# Design review: a minibinder against a bacterial VOC family protein

A loop phenylalanine, with a proline, a tyrosine and a tryptophan nearby, is the landmark of this site on the target, a bacterial VOC family protein. The rest of the site combines strands with loops rich in small and polar residues. The binder is an 81-residue miniprotein. All structures and outcomes described here come from computation, and none has been measured.

Target sequence: MGLKDGKVGAAIAVTDIDRAVEFYEGKLGLHSNGDDPDGGRTYPCGGGTTLHVFPSPLARASGATAAGWTVEDVERTVDELIANGATCEQYSEGPFATDEKGLARMGSYVGAWIKDPDGNVLAIGNG

Starting binder sequence: GRIRRFAIPVSRDPIPPQALVVDVDDEGRVVRYEAVAHPASGPEAAERLYREYAPLEDEFKSLADVERWARENGLEFVELN

Predicted complex (target, then binder):
Amino acid sequence: MGLKDGKVGAAIAVTDIDRAVEFYEGKLGLHSNGDDPDGGRTYPCGGGTTLHVFPSPLARASGATAAGWTVEDVERTVDELIANGATCEQYSEGPFATDEKGLARMGSYVGAWIKDPDGNVLAIGNG
Amino acid sequence: GRIRRFAIPVSRDPIPPQALVVDVDDEGRVVRYEAVAHPASGPEAAERLYREYAPLEDEFKSLADVERWARENGLEFVELN
């Protein structure tokens, strides 16, 4: 039994936890069971996975994907995000160019990207 | 002549998406070949992808070559709009 058998989780540092809660809970629809000792939130997701969002002076978005979800229906997920006031990133060139909602389609692949208020990139795809 | 563009997706979750892209003329000849990585992969991803798949540039002379390679490797082969 080692790391390959464990569940891995994502942890995202943010500069303003209240702003992050408005985004991750209000727009993304995630729910936590309360405050964590570090002032952050832990969001249970599918398959027993978790996303931890926490305030830190070390917060620094790189522009690379920080976390991603695999969902059955990316378009439906994106429609719900838009209804909650989120906006997907737009890419205009290449095989991953997005439509007006922010969906990229290539063969059976469907993907979308969203940034949190600190610029952390979150990917949504159908695997 | 008219150029058609095709892609072979070579990565999926958890790897940010990457693809090989070819342009094909109306006689079925490959006239351009490139590796493309999604911008969220970071600034060097396309260069690394191209180096990994560079030997294919000499093998991809026609649309049929590209389609055969994708099929043999179990990869989708997609015409881009």

In the starting model, binder Pro17, Ala19, Val36 and His38 gather around that phenylalanine, target Phe96. Binder Ala7 and Pro9 rest against target Met106, while binder Arg12 and Glu76 hydrogen-bond to target Ser108. Every swap is made in the binder, and each variant is compared with the current lead, initially the starting design.

## Asp13Asn + Val78Gln

The Asp13Asn + Val78Gln variant ranks lower than the starting design and is dropped. Binder Asp13 hydrogen-bonds from its loop to target Thr70 and the backbone of Gly127, and binder Val78, in another loop, lies against target Gly107. The variant cannot be placed reliably, so its contacts are unknown. Either removing the charge or making a nonpolar contact polar could be responsible.

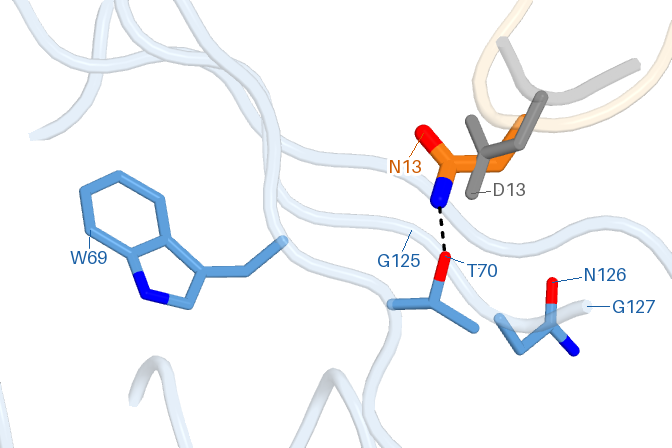
Asp13Asn with target Trp69, Thr70, Gly125, Asn126 and Gly127, showing the old side chain in gray, the new one in orange and target residues in blue. Throughout, dashed lines are the polar contacts of just the one model drawn; the text follows the consensus of the predictions, so the two can differ.

## Ala40Thr

Ala40Thr ranks higher and becomes the current lead. The alanine in this binder loop makes a backbone-to-backbone hydrogen bond with target Thr65. Threonine instead grazes target Gly63, Ala64, Thr65, Tyr91, Trp113 and Val121. Its hydroxyl and methyl groups plausibly suit this mix of polar backbone and nonpolar side chains, although such light contacts only partly explain the gain.

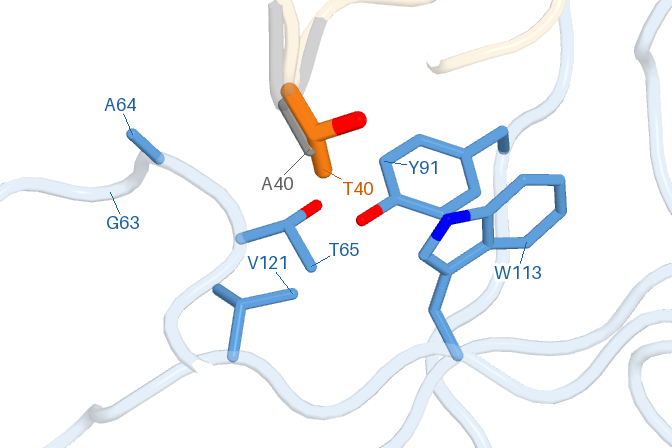
Ala40Thr among target Gly63, Ala64, Thr65, Tyr91, Trp113 and Val121.

## Ile15Ala + Thr40Pro

With Ile15Ala + Thr40Pro, the design ranks lower, and neither loop swap is kept. Binder Ala15 meets target Thr65, whereas the isoleucine has no lasting contact, but Pro40 gives up the light contacts of threonine. Binder Val78 also leaves target Gly107, while binder Arg12 gains contacts with target Ser108, Tyr109 and Gly127. Disengagement at position 40 may outweigh those gains, though the swaps are not separated here.

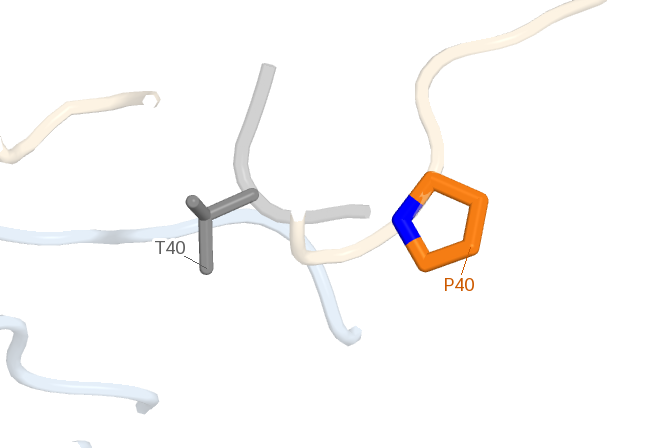
Thr40Pro, with the old binder superimposed on the new pose.

## Gln18Lys + His38Gly

Gln18Lys + His38Gly ranks higher, and both swaps join Thr40 in the current lead. Binder strand position 18 only brushes target Phe96, before and after. Binder His38, in a loop, sits against target Tyr91, Phe96 and Trp113, while glycine keeps just a faint contact with Phe96. Elsewhere, binder Arg12 gains hydrogen bonds to target Ser108 and Asn126 and contact with Tyr109. Removing the ring may let the binder settle differently, but the lysine may contribute too.

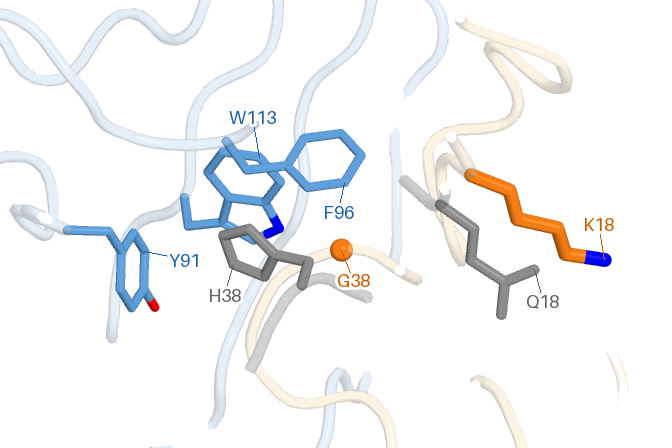
His38Gly and Gln18Lys with target Tyr91, Phe96 and Trp113.

## Ile15Met + Glu76Ile

Ile15Met + Glu76Ile ranks far lower and is set aside. In the current lead, binder Ile15 lies along target Thr65, Ala67 and Gly68, and binder loop residue Glu76 hydrogen-bonds to the backbone and side chain of target Ser108. The variant has no dependable pose. Isoleucine's side chain cannot form those bonds, which is a likely cost, and the longer methionine may also fit poorly.

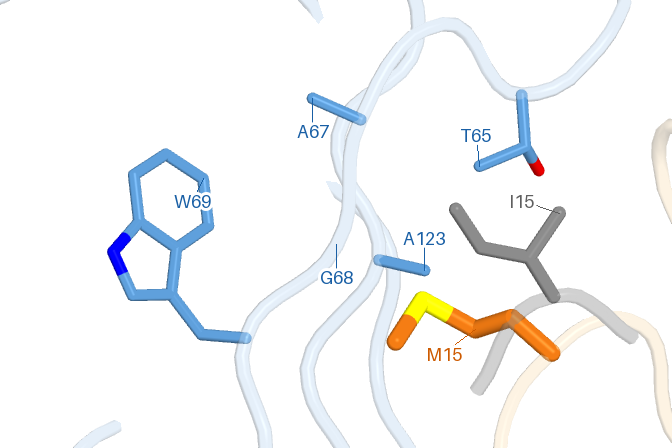
Ile15Met with target Thr65, Ala67, Gly68, Trp69 and Ala123.

## Gly38His + Thr40Lys

Combining Gly38His + Thr40Lys gives a far lower rank, so the current lead stays. There, binder Gly38 skims target Phe96, and binder Thr40 now contacts target Ala64 and Val121 and hydrogen-bonds to Thr65. The variant's placement is too uncertain to read. Earlier leads accommodate His38, so suspicion falls on the long, charged lysine, alone or crowded by the returning ring.

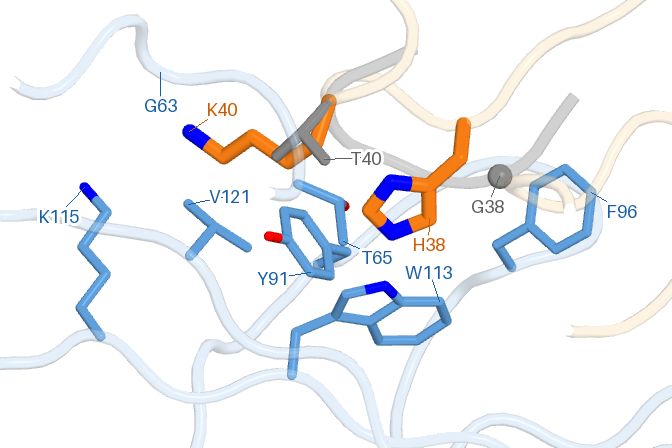
Thr40Lys and Gly38His with target Gly63, Thr65, Tyr91, Phe96, Trp113, Lys115 and Val121.

## Arg12Gly

Arg12Gly ranks lower, and the arginine is retained. From its binder loop, Arg12 hydrogen-bonds to target Ser108, Asn126 and the Gly127 backbone, and leans on Tyr109. Glycine is left with a glancing contact to Gly127. Binder Pro14 and Ile15 lose contacts as well, although binder Ala19 gains target Phe96. Arginine's reach and hydrogen-bond donors appear to hold this stretch of loop against the target.

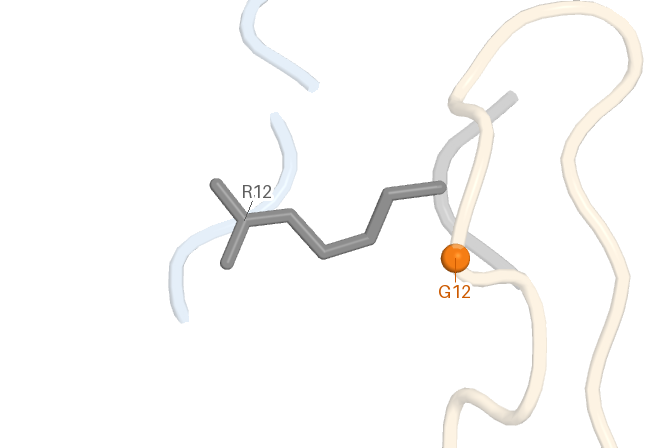
Arg12Gly, with the old binder overlaid on the new pose.

## Ala7Leu

The single swap Ala7Leu ranks far lower and is discarded. Alanine, on the binder's first strand, contacts target Met106, and leucine reaches target Pro95 as well. However, binder Arg12 loses target Tyr109 and its hydrogen bond to Asn126, and binder Pro14 leaves target Gly68. The added bulk probably shifts the binder, buying a local contact at the expense of more distant ones.

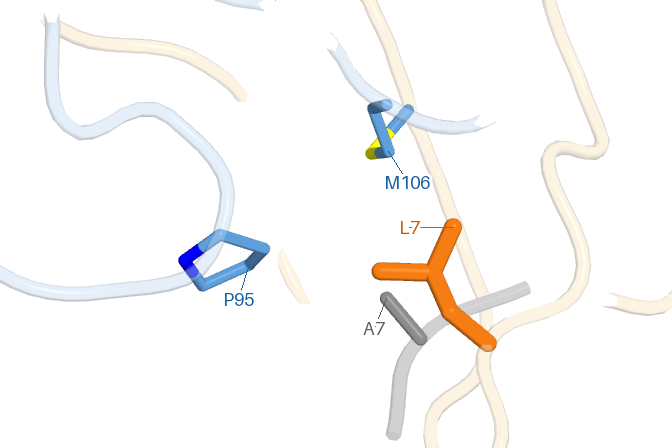
Ala7Leu beside target Pro95 and Met106.

## Glu76Phe + Leu80Ala

Glu76Phe + Leu80Ala falls far lower in rank and is not adopted. In the current lead, binder Glu76 lies against target Gly107 and hydrogen-bonds to Ser108, while binder loop residue Leu80 covers target Pro95. No trustworthy pose emerges for the variant. Phenylalanine cannot replace the polar bonds, and alanine offers less nonpolar surface than leucine, so either swap could account for the drop.

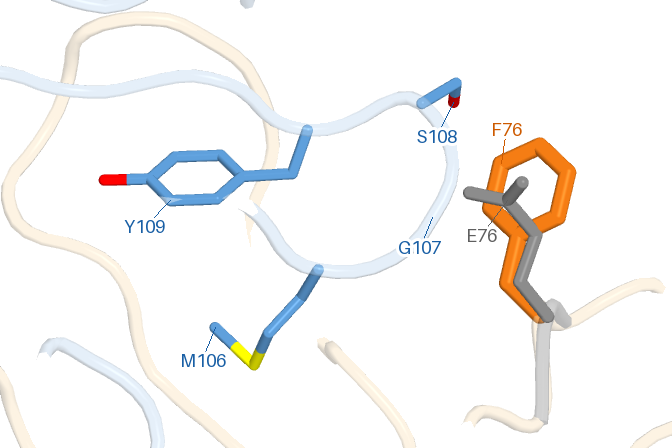
Glu76Phe with target Met106, Gly107, Ser108 and Tyr109, the variant being superimposed on the earlier design's pose.

## Thr40Gln + Pro43Lys

Thr40Gln + Pro43Lys ranks about level with the current lead, which stays in place. Like threonine, binder Gln40 contacts target Ala64 and Val121, and it hydrogen-bonds to target Thr65 through its own backbone. Binder position 43, in the first helix, has no persistent target contact with either residue. Preserving the same partners at position 40 may explain the even result.

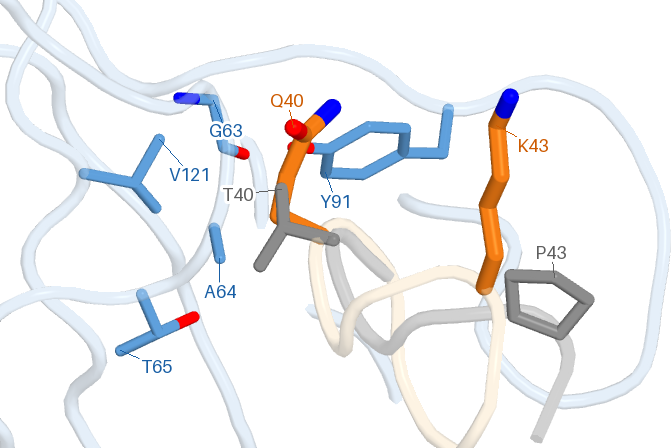
Thr40Gln and Pro43Lys with target Gly63, Ala64, Thr65, Tyr91 and Val121.

## Arg12Asn + Glu76Gln

The variant carrying Arg12Asn + Glu76Gln ranks lower and goes no further. Binder Asn12 still meets target Tyr109 and Gly127 but lacks the hydrogen bonds to Ser108 and Asn126. Binder Gln76 reproduces the glutamate's contacts, while binder Val78 loses target Met106. The shorter side chain at position 12 is the more visible explanation, though removing the charge at 76 may also matter.

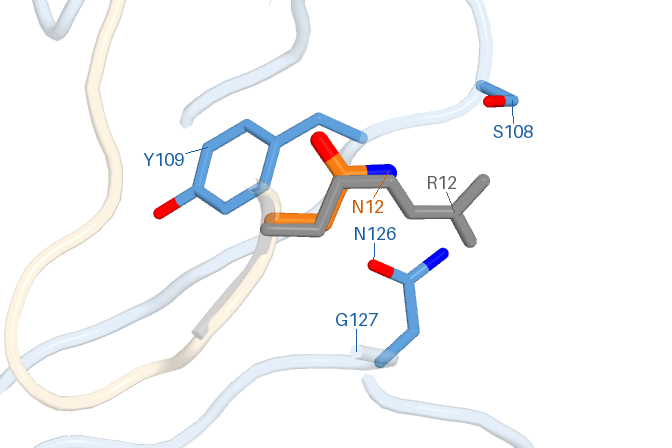
Arg12Asn with target Ser108, Tyr109, Asn126 and Gly127.

## Pro9Leu + Pro39Ile

Pro9Leu + Pro39Ile ranks lower, so both prolines remain. On the binder's first strand, Leu9 keeps target Met106 and adds Tyr109. Binder Pro39 nestles from its loop against target Tyr91, Phe96 and Trp113, whereas isoleucine misses Phe96. Binder Arg12 also loses its bond to target Asn126, and binder Pro14 leaves target Gly68 and Ala123. Proline's compact ring often suits aromatic surfaces, but losing backbone restraint at either position could be the cause.

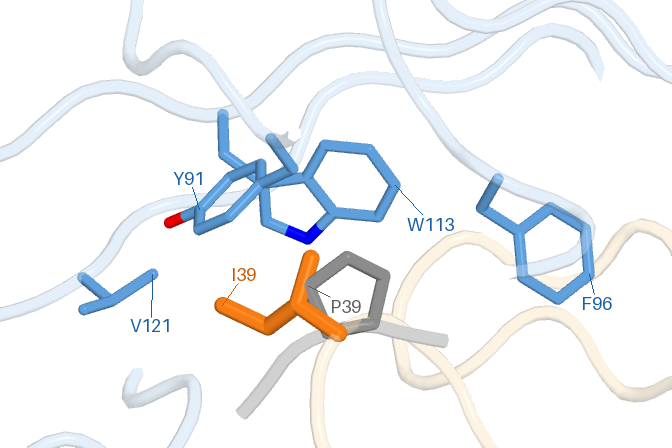
Pro39Ile with target Tyr91, Phe96, Trp113 and Val121.

## Lys18Glu

Lys18Glu ranks lower, and the lysine stays. Both side chains only graze target Phe96, so direct contacts do not explain the result. Farther away, binder Pro14 loses target Gly68 and Ala123, and binder Thr40 loses its bond to the backbone of target Thr65. The target sequence is acidic overall, so an electrostatic penalty for the charge reversal is a reasonable guess.

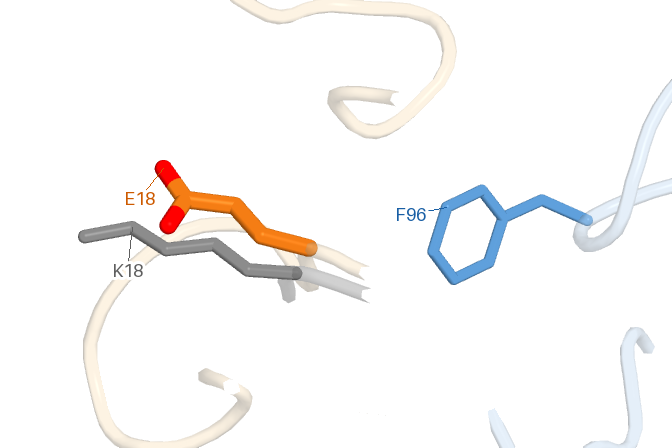
Lys18Glu beside target Phe96.

## Ala19Ile

With Ala19Ile, the design ranks far lower, and the swap is dropped. Alanine, on the binder's second strand, contacts target Met106, and isoleucine adds Phe96. Meanwhile binder Pro17 loses target Trp113, and binder Val36 loses target Pro95. As at position 7, a larger side chain seems to act as a wedge where the two surfaces already sit close.

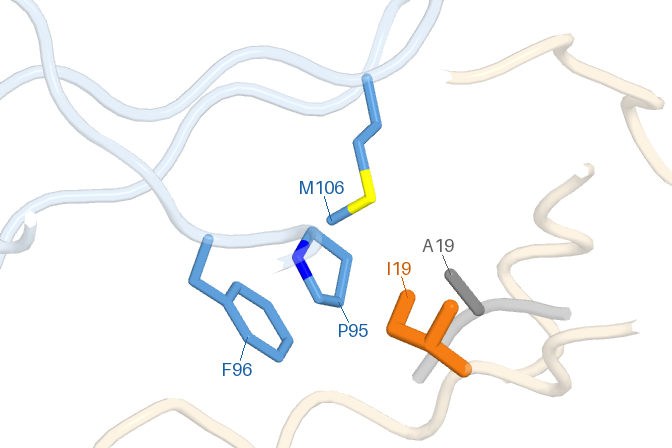
Ala19Ile with target Pro95, Phe96 and Met106.

## Ile15Val + Pro16Ala

Ile15Val + Pro16Ala ranks higher and takes over as the current lead. Binder Val15 keeps target Thr65 and Ala67 but releases Gly68, and position 16 has no stable target contact either way. Binder Pro14 moves from target Gly68 and Ala123 to Thr70 and Gly125, while binder Pro17 leaves target Trp113. A smaller side chain and a freer backbone may let the loop reseat, though neither swap can be credited alone.

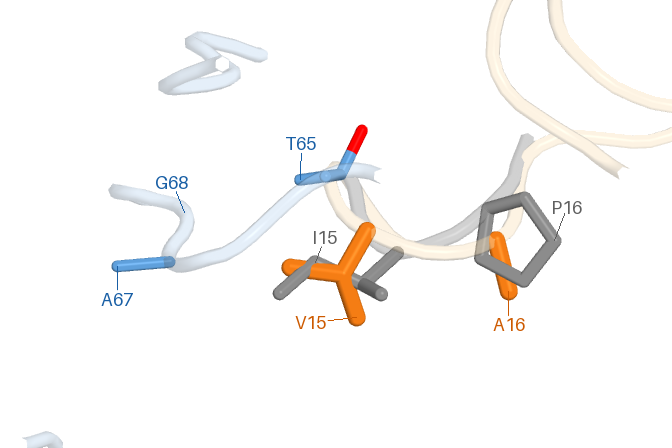
Ile15Val and Pro16Ala with target Thr65, Ala67 and Gly68.

## Thr40Pro

On its own, Thr40Pro ranks lower, leaving threonine in place. Binder Thr40 contacts target Ala64 and Val121 and hydrogen-bonds to the backbone and side chain of Thr65. Proline lies against target Tyr91 and Phe96 instead, and binder Pro39 loses Phe96. With neither a hydroxyl nor a backbone NH, proline probably cannot maintain the link to target Thr65.

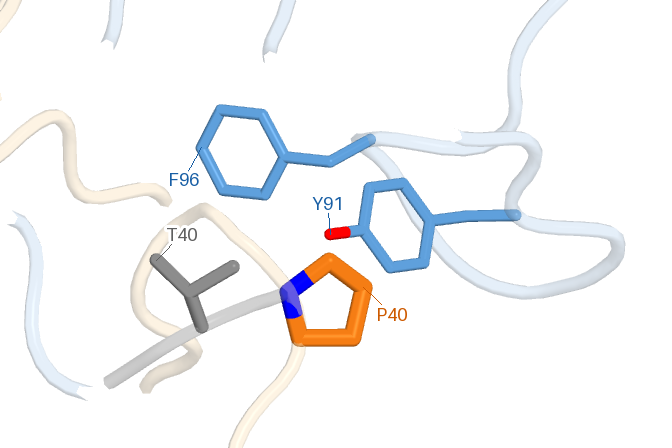
Thr40Pro with target Tyr91 and Phe96, the old binder being overlaid on the new pose.

## The resulting design

The best design overall carries Ile15Val + Pro16Ala + Gln18Lys + His38Gly + Ala40Thr. It ranks far higher than the start, and its interface is predicted with confidence.

Final binder sequence: GRIRRFAIPVSRDPVAPKALVVDVDDEGRVVRYEAVAGPTSGPEAAERLYREYAPLEDEFKSLADVERWARENGLEFVELN

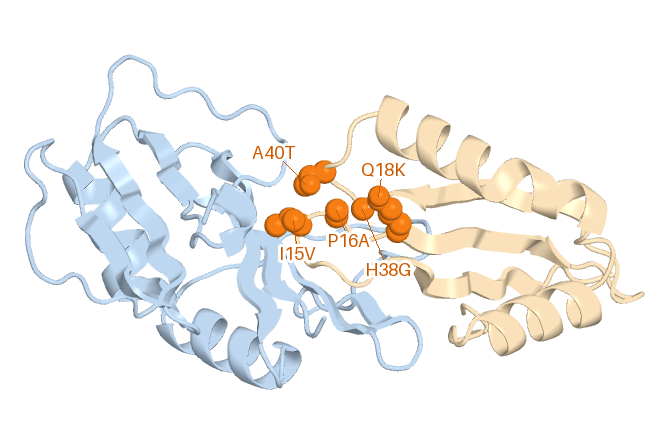
The whole final complex, with the target in pale blue, the binder in pale orange and side chains that differ from the start as orange spheres.

## What this target wants from a binder

The predictions favor compact nonpolar side chains around target Phe96. Binder Pro17, Ala19, Val36 and Pro39 surround that ring, binder Val21 and Leu80 meet target Pro95, and binder Pro9 and Val78 meet target Met106. Alanine is preferred at binder positions 7 and 19, where the larger residues tried add local contacts yet rank far lower.

Around this center, predicted binding benefits from polar anchors. Binder Arg12 spans target Ser108, Asn126 and Gly127, and binder Thr40 bonds to target Thr65, with glutamine a possible alternative. Binder Glu76 also holds target Ser108, although its value is inferred only from paired swaps. Binder Val15 with Ala16, and Lys18 with Gly38, are favored as pairs.

The models argue against bulk at binder positions 7 and 19, a short residue at 12, glutamate at 18 and proline at 40. With less certainty, they also disfavor lysine at 40 and nonpolar residues at 76.